# Nanobody replacements against a CopG domain protein

The target is Ribbon-helix-helix protein CopG domain-containing protein.

Target sequence: MKTKSIRIPKDMMDAIELVEKEERIEESTARRKLIRIGFETYTGNLYKQGKITLREAARLLNLSQIETMNLFLDLGIKGNLDASDVLVSLDRFVTK

Starting nanobody, numbered sequentially along the chain: EVQLVESGGGLVQAGGSLRLSCVASGINVEFEAIAWYRQPPGNERDWVATIYRDRIYYADSVKGRFTVSRDNAKNTLYLQMNSLEPEDTATYYCWDRWLQIWGQGTLVTVSS

Backbone model:
Amino acid sequence: MKTKSIRIPKDMMDAIELVEKEERIEESTARRKLIRIGFETYTGNLYKQGKITLREAARLLNLSQIETMNLFLDLGIKGNLDASDVLVSLDRFVTK
Amino acid sequence: EVQLVESGGGLVQAGGSLRLSCVASGINVEFEAIAWYRQPPGNERDWVATIYRDRIYYADSVKGRFTVSRDNAKNTLYLQMNSLEPEDTATYYCWDRWLQIWGQGTLVTVSS
Repeated sequence: MKTKSIRIPKDMMDAIELVEKEERIEESTARRKLIRIGFETYTGNLYKQGKITLREAARLLNLSQIETMNLFLDLGIKGNLDASDVLVSLDRFVTK
Repeated sequence: EVQLVESGGGLVQAGGSLRLSCVASGINVEFEAIAWYRQPPGNERDWVATIYRDRIYYADSVKGRFTVSRDNAKNTLYLQMNSLEPEDTATYYCWDRWLQIWGQGTLVTVSS
């Protein structure tokens, strides 16, 4: 874990405070969560644009390919899936 | 500080059942995406199930046999494992996806 100091605009600080209060967690925890959620969305957009594969997205997100596919479907990112991406994800849980 | 602590592992006969617990602190399980993983002896960690709000996803290998549930008042996630097979032998971990935090694990051994 690496510590960095950054300036955060008021509207973003308000969003962090909302999460902190709604979920009853510390500010630093809320910040880390929001950054990770943003990274998931950003990575999903790269995949939707065809700039990375499902395998590459899974590696970046530190998720299995099946978990990554489920995440992207939950986010509504359905384009650019192809049969090989789906088959590779399924093969993880079939005898192979 | 955020922690996940698993418990409930042990030795069980094939066909038996076991319930694992994952107790969280520093977060509320109600608002998290938490997964169960397992690491069979000599193998890599495999995804088992994920819970986020009202959505639960299962690996095909455990579907119908394993059930995830959550008790928000106890800040605890459960993994109910039924119809256990020797292939289910592994160290079971809970993991918070957004914070990238692992528990220490609990060993499940299924004997034939």

All structures and effects of sequence changes described here are computed predictions, not measurements.

## Round 1: N28R

The N28R variant is predicted to bind about as well as its parent, the starting design. In CDR1, N28 hydrogen bonds to the backbone of target E23. Arginine gives up that bond and brings a positive charge near target R24. Neither change seems to matter much, and the parent stays as it is.

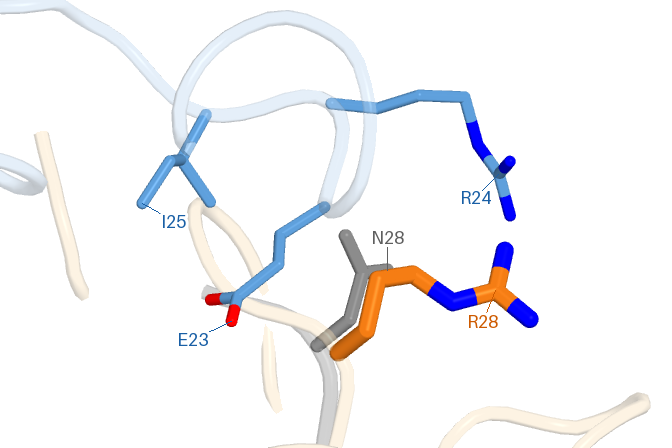
N28R beside target E23, R24 and I25, with the old side chain gray, the new one orange and target residues blue. These views use one predicted model apiece and draw its polar contacts as dashes; the text follows the consensus of the predictions, so the two can differ.

## Round 2: I27T, F31Y, R97K

Once I27T, F31Y and R97K are in the sequence, predicted affinity is far lower. In the parent's CDR1, I27 grazes target I25 and T29, while F31 rests against target E23. R97, in CDR3, forms a salt bridge with target E40 and lies against target L63. The variant cannot be placed reliably on the target, so its new contacts are unknown and no single replacement can be blamed.

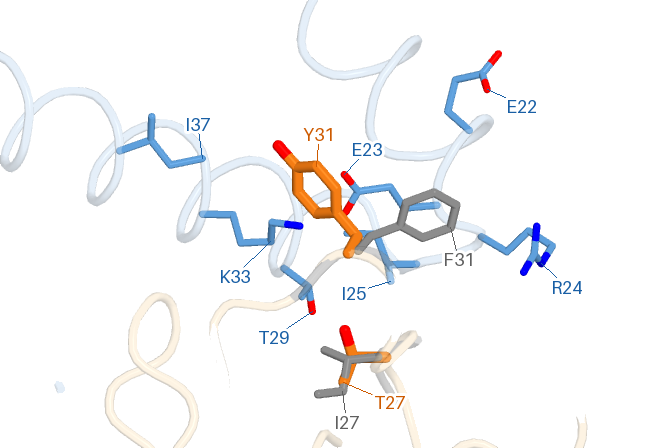
F31Y and I27T overlaid on the parent's pose, near target E22, E23, I25, T29 and K33.

## Round 3: F31Y, Y57R, W98Y

Calculations indicate that F31Y, Y57R and W98Y together favor complex formation. Y31 keeps the contacts of phenylalanine, including a backbone hydrogen bond to target K33, and adds packing and a hydrogen bond with target E22. In CDR2, R57 turns tyrosine's hydrogen bond with target D74 into a salt bridge, pairing opposite charges. In CDR3, Y98 covers target K33, R36 and I37 as tryptophan does, and leans on target E40 instead of hydrogen bonding to it.

Any of these changes could contribute, and all are carried forward in the new parent.

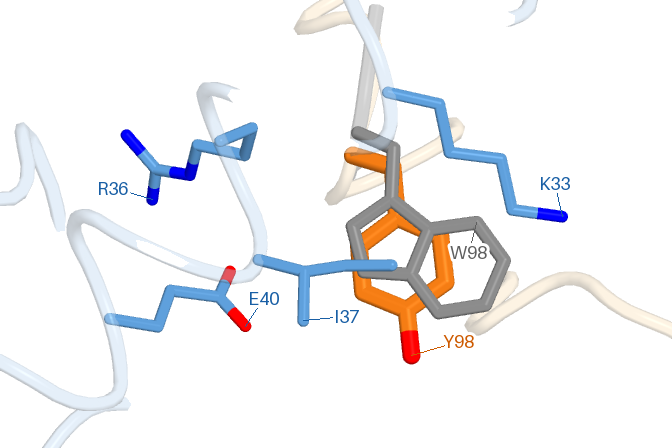
W98Y with target K33, R36, I37 and E40.

## Round 4: Y52W, R97G, L99A

Given Y52W, R97G and L99A, the variant is expected to fall far short of the parent in binding. In the parent, CDR2's Y52 touches target D74, R97 reaches target E40, L63 and L71, and CDR3's L99 nestles against target T29, R32 and K33. No dependable complex emerges for the variant. Glycine and alanine remove much of the loop's contact surface, a plausible cause, though the bulkier W52 may also play a part.

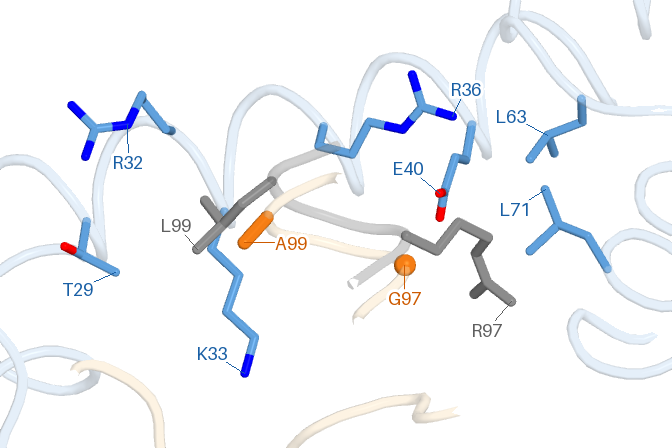
R97G and L99A with target T29, R32, K33, E40 and L63.

## Round 5: E32R

With E32R included, the binder is predicted to underperform the parent by a wide margin. E32, in CDR1, forms a salt bridge with target K33 while sitting close to the acidic target E23. Arginine might seem a good partner for that acid, but the variant's binding mode is too uncertain to read. A likely problem is the long, positive side chain placed beside the target's lysine.

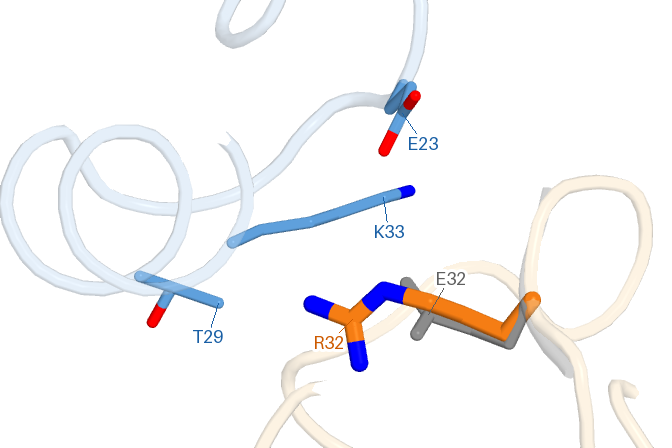
E32R overlaid on the parent's pose, with target E23, T29 and K33.

## Round 6: R57I, R97V, L99D

The R57I, R97V, L99D variant is modelled as a much weaker binder than the parent. Isoleucine and valine cannot reproduce the arginines' salt bridges to target D74 and E40, and aspartate puts a charge where leucine offers nonpolar packing. Each is a possible cost, but there is no trustworthy structure of the complex to distinguish them.

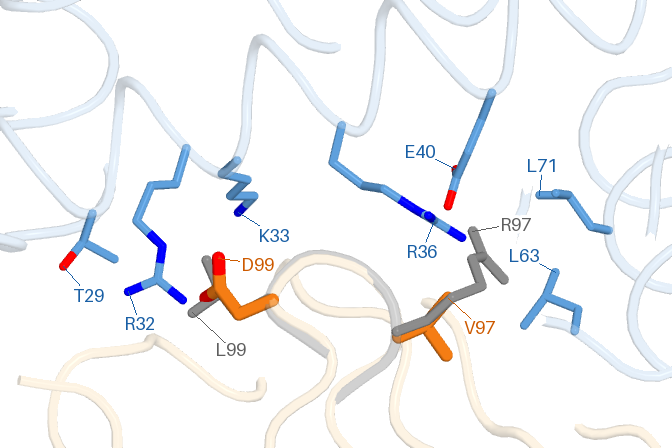
R97V and L99D overlaid on the parent's pose, with target T29, R32, K33, E40 and L63.

## Round 7: E32Q

Once E32Q is in the sequence, predicted affinity is higher. Glutamine still lies against target K33, with a hydrogen bond in place of the salt bridge, and no longer holds a negative charge near target E23. Taken with E32R, this suggests that either charge meets an unfavorable neighbor here, whereas a neutral amide can bond without repulsion.

The gain comes even though Y31 loses its hydrogen bond to target E22 and CDR2 loses some packing. This variant becomes the parent.

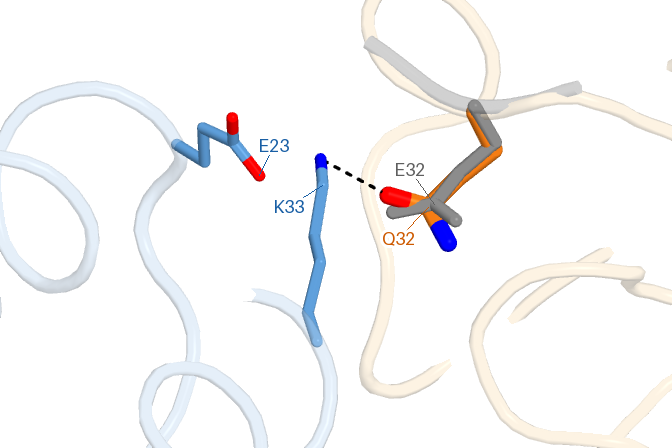
E32Q with target E23 and K33.

## Round 8: N28R, I34L, R53N, I56V

Calculations indicate that N28R, I34L, R53N and I56V jointly favor binding to the target. R28 only brushes target E23, and positions 34 in CDR1 and 53 and 56 in CDR2 make no lasting target contact before or after. Y52 regains its packing against target D74, but the contacts otherwise do not explain the gain. The whole set is carried forward as the new parent.

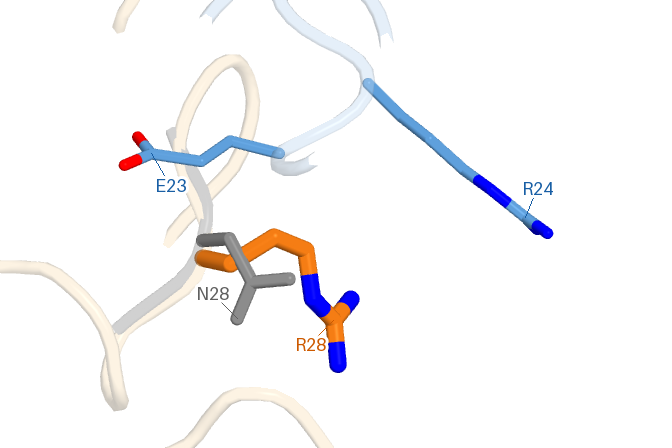
N28R with target E23 and R24.

## Round 9: R28T, Y31H, Y98G

Given R28T, Y31H and Y98G, binding is expected to fall well below the parent's. T28 hydrogen bonds to the backbone of target E23, and H31 preserves the contacts of tyrosine. G98, however, abandons the ring's packing along target K33, R36, I37 and E40, making only a backbone hydrogen bond to target R36. R97 also switches its salt bridge from target E40 to target D74, which R55 releases. The missing ring is the likeliest cause, although it is not tested alone.

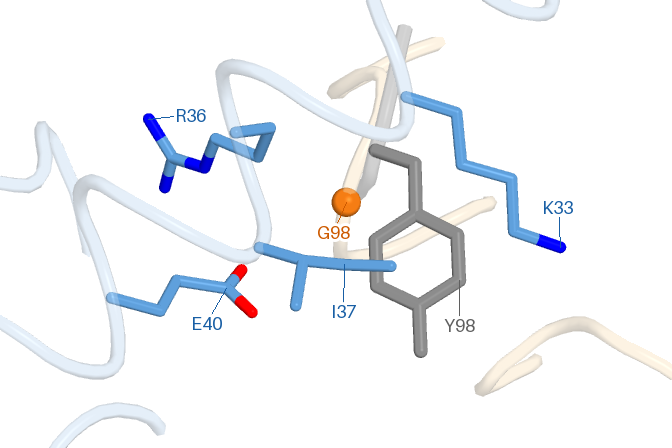
Y98G with target K33, R36, I37 and E40.

## Round 10: I27M, R97W, Y98M, L99T

As long as I27M, R97W, Y98M and L99T are included, the binder is predicted to trail the parent badly. I27 is peripheral, but the other positions form the stretch of CDR3 that grips the target helix from T29 to E40. The variant finds no convincing placement, perhaps because that stretch loses its positive charge, its tyrosine ring and its leucine at once.

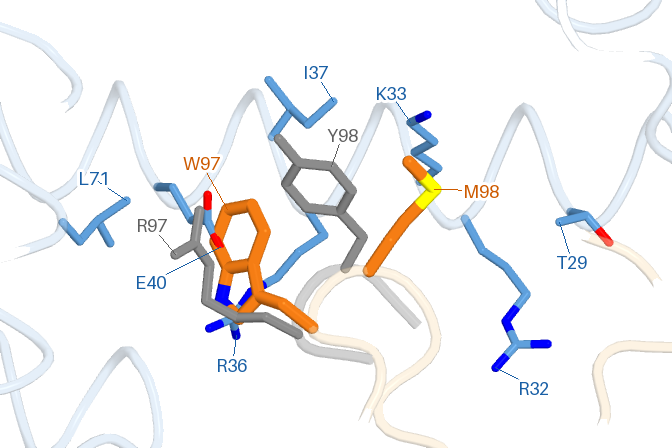
R97W and Y98M overlaid on the parent's pose, with target K33, R36, I37, E40 and L71.

## Round 11: Q32E, R57Y, Y98W

The Q32E, R57Y, Y98W variant is predicted to be a weaker binder than the parent. Each replacement restores a starting residue. E32 recovers its salt bridge to target K33 along with its unfavorable proximity to target E23. Y57 exchanges the salt bridge with target D74 for a hydrogen bond and packing, and W98 again hydrogen bonds to target E40. The decline agrees with rounds 3 and 7, without showing each position's share.

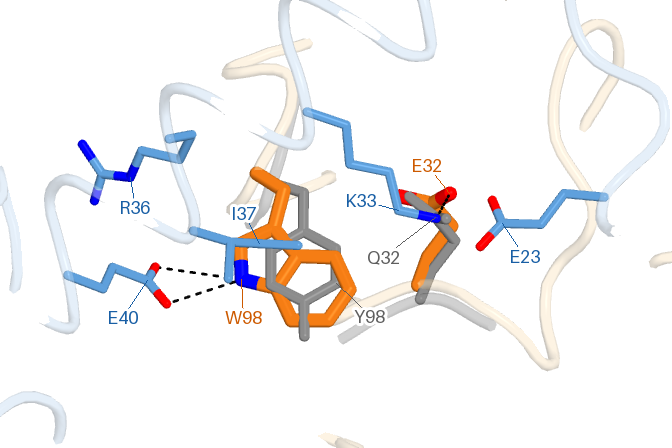
Y98W and Q32E with target E23, K33, R36, I37 and E40.

## Round 12: Y31W, R55S, Y98N

Once Y31W, R55S and Y98N are in place, computed affinity drops sharply. W31 makes the same contacts as tyrosine. In CDR2, the short S55 loses arginine's salt bridge to target D74, while N98 retains packing only with target K33. R97 also lets go of target E40 and L63, suggesting, as in round 9, that the ring at 98 may help position its neighbor.

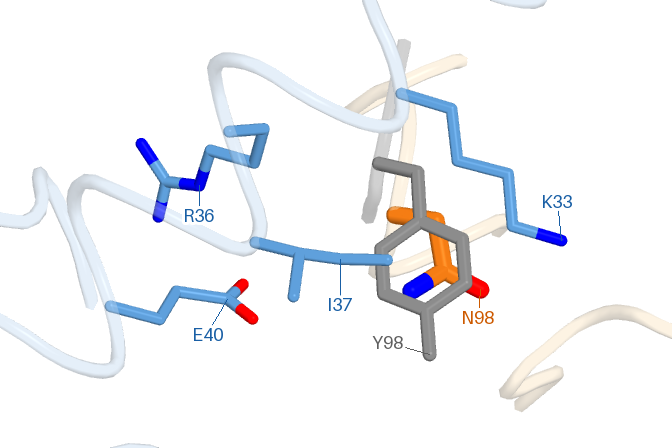
Y98N with target K33, R36, I37 and E40.

## Round 13: Y98N, L99H, I101V

Calculations indicate that Y98N, L99H and I101V, all in CDR3, disfavor complex formation. N98 again reaches only target K33. H99 stays against target T29 and K33 and bonds to the threonine's backbone, but loses leucine's contacts with target R32. V101 gives up a glancing contact with that same arginine.

The setback is smaller than in round 12, which shares Y98N. New contacts, including a salt bridge from binder E30 to target R24, may partly compensate.

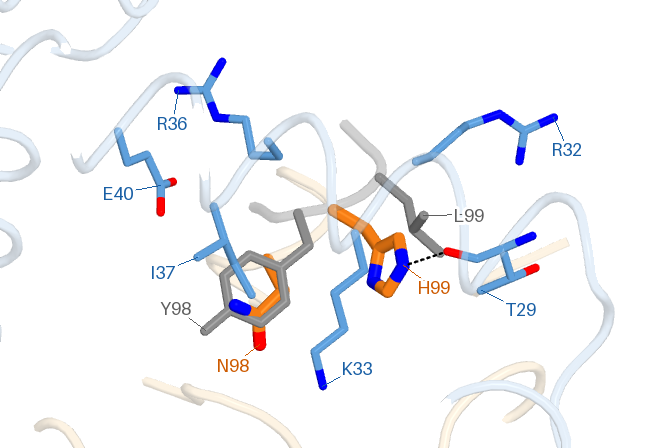
Y98N and L99H with target T29, R32, K33, R36, I37 and E40.

## Round 14: I27F, R28V, Y98T, I101L

Given I27F, R28V, Y98T and I101L, the variant is expected to bind far less well than the parent. F27 stays at the fringe, V28 settles against target E23 and R24, and L101 has no persistent contact. T98 meets target K33 and R36 but misses target I37 and E40, and Y31 loses its backbone bond to target K33. Extra packing at the edge apparently cannot offset these central losses.

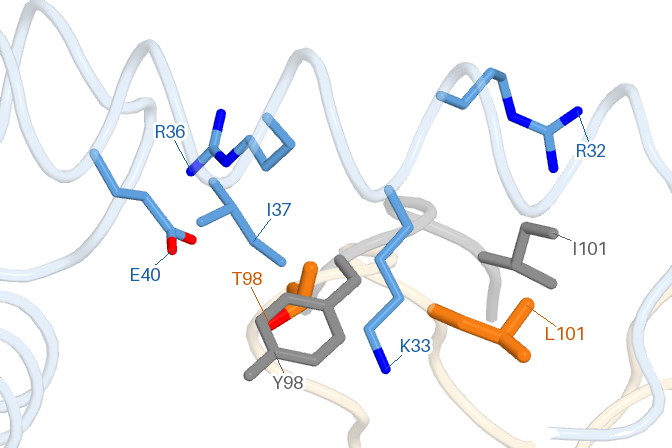
Y98T and I101L with target R32, K33, R36, I37 and E40.

## Round 15: R97K

With R97K included, the binder is predicted to underperform the parent severely. Lysine keeps both the salt bridge to target E40 and the packing against target L63. Nearby, Y98 loses touch with target E40 and Q100 gains contact with target R36, shifts that hardly explain so large a drop. Arginine's longer reach and flat guanidinium group may supply a geometry that lysine cannot. The same replacement could also account for round 2.

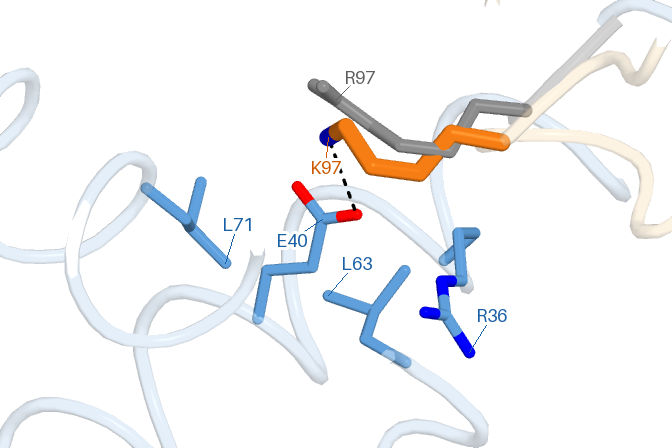
R97K with target R36, E40, L63 and L71.

## Round 16: Y31E, Q32Y, L99S, I101R

The Y31E, Q32Y, L99S, I101R variant is modelled as a far weaker binder than the parent. E31 sets a negative charge beside target E23, and Y32 touches target K33 without glutamine's hydrogen bond. S99 loses leucine's hold on target T29, R32 and K33, while R101 finds no stable partner. Repulsion and lost packing probably both contribute.

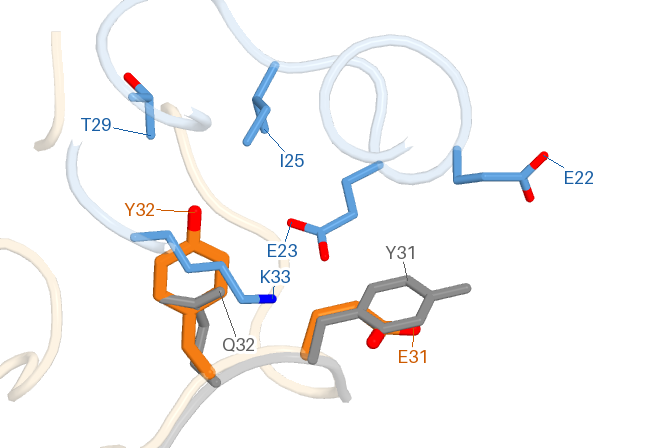
Y31E and Q32Y with target E22, E23, I25, T29 and K33.

## Round 17: Q100L

Once Q100L is in the sequence, predicted affinity is lower. Q100, in CDR3, hydrogen bonds to N62 in a target loop. Leucine's side chain cannot make that bond and rests against target R36 instead, which appears to be an inadequate exchange.

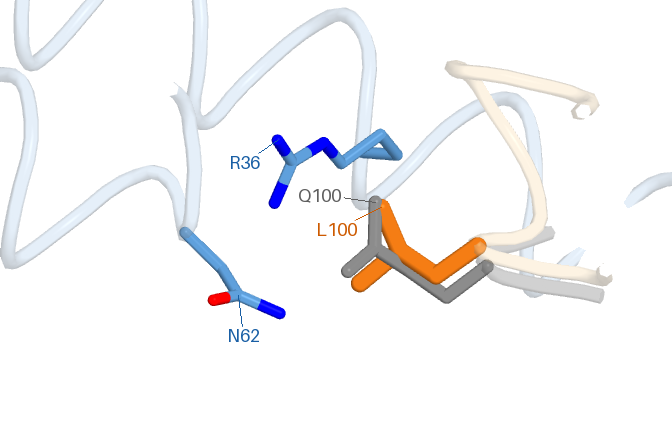
Q100L with target R36 and N62.

## The resulting design

The best design is the parent established in round 8, which is predicted to bind far better than the starting nanobody. It carries N28R, F31Y, E32Q, I34L, R53N, I56V, Y57R and W98Y.

Final sequence: EVQLVESGGGLVQAGGSLRLSCVASGIRVEYQALAWYRQPPGNERDWVATIYNDRVRYADSVKGRFTVSRDNAKNTLYLQMNSLEPEDTATYYCWDRYLQIWGQGTLVTVSS

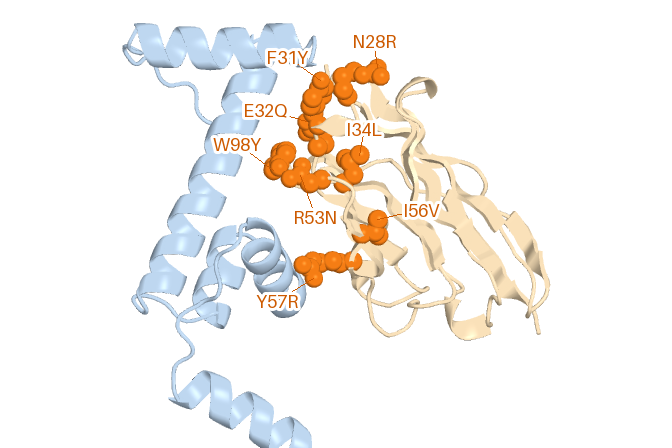
The whole final complex, with the target pale blue, the binder pale orange and side chains that differ from the start as orange spheres.

## What this target wants from a binder

The predictions favor an interface centered on CDR3. Single replacements support arginine at 97, facing target E40 and L63, and a hydrogen-bonding glutamine at 100, facing target N62. Combined replacements point, less directly, to an aromatic ring at 98 spanning target K33, R36, I37 and E40, and to leucine at 99 against target T29, R32 and K33.

In CDR1, the predictions favor a neutral amide at 32, near the opposite charges of target E23 and K33, while several aromatic residues preserve the contacts at 31. In CDR2, the favored design surrounds target D74 with Y52, R55 and R57. Framework Y37 and W47 meet target E67, and CDR3's W95 meets target L63, though these binder positions are never varied.

The changes to avoid, on these predictions, are lysine at 97 despite its conserved charge, leucine at 100, and a charge at 32, especially arginine. Small side chains at 98 or 99, an acid at 31 and removal of the arginines facing target D74 also accompany weaker predicted binding, although always alongside other replacements.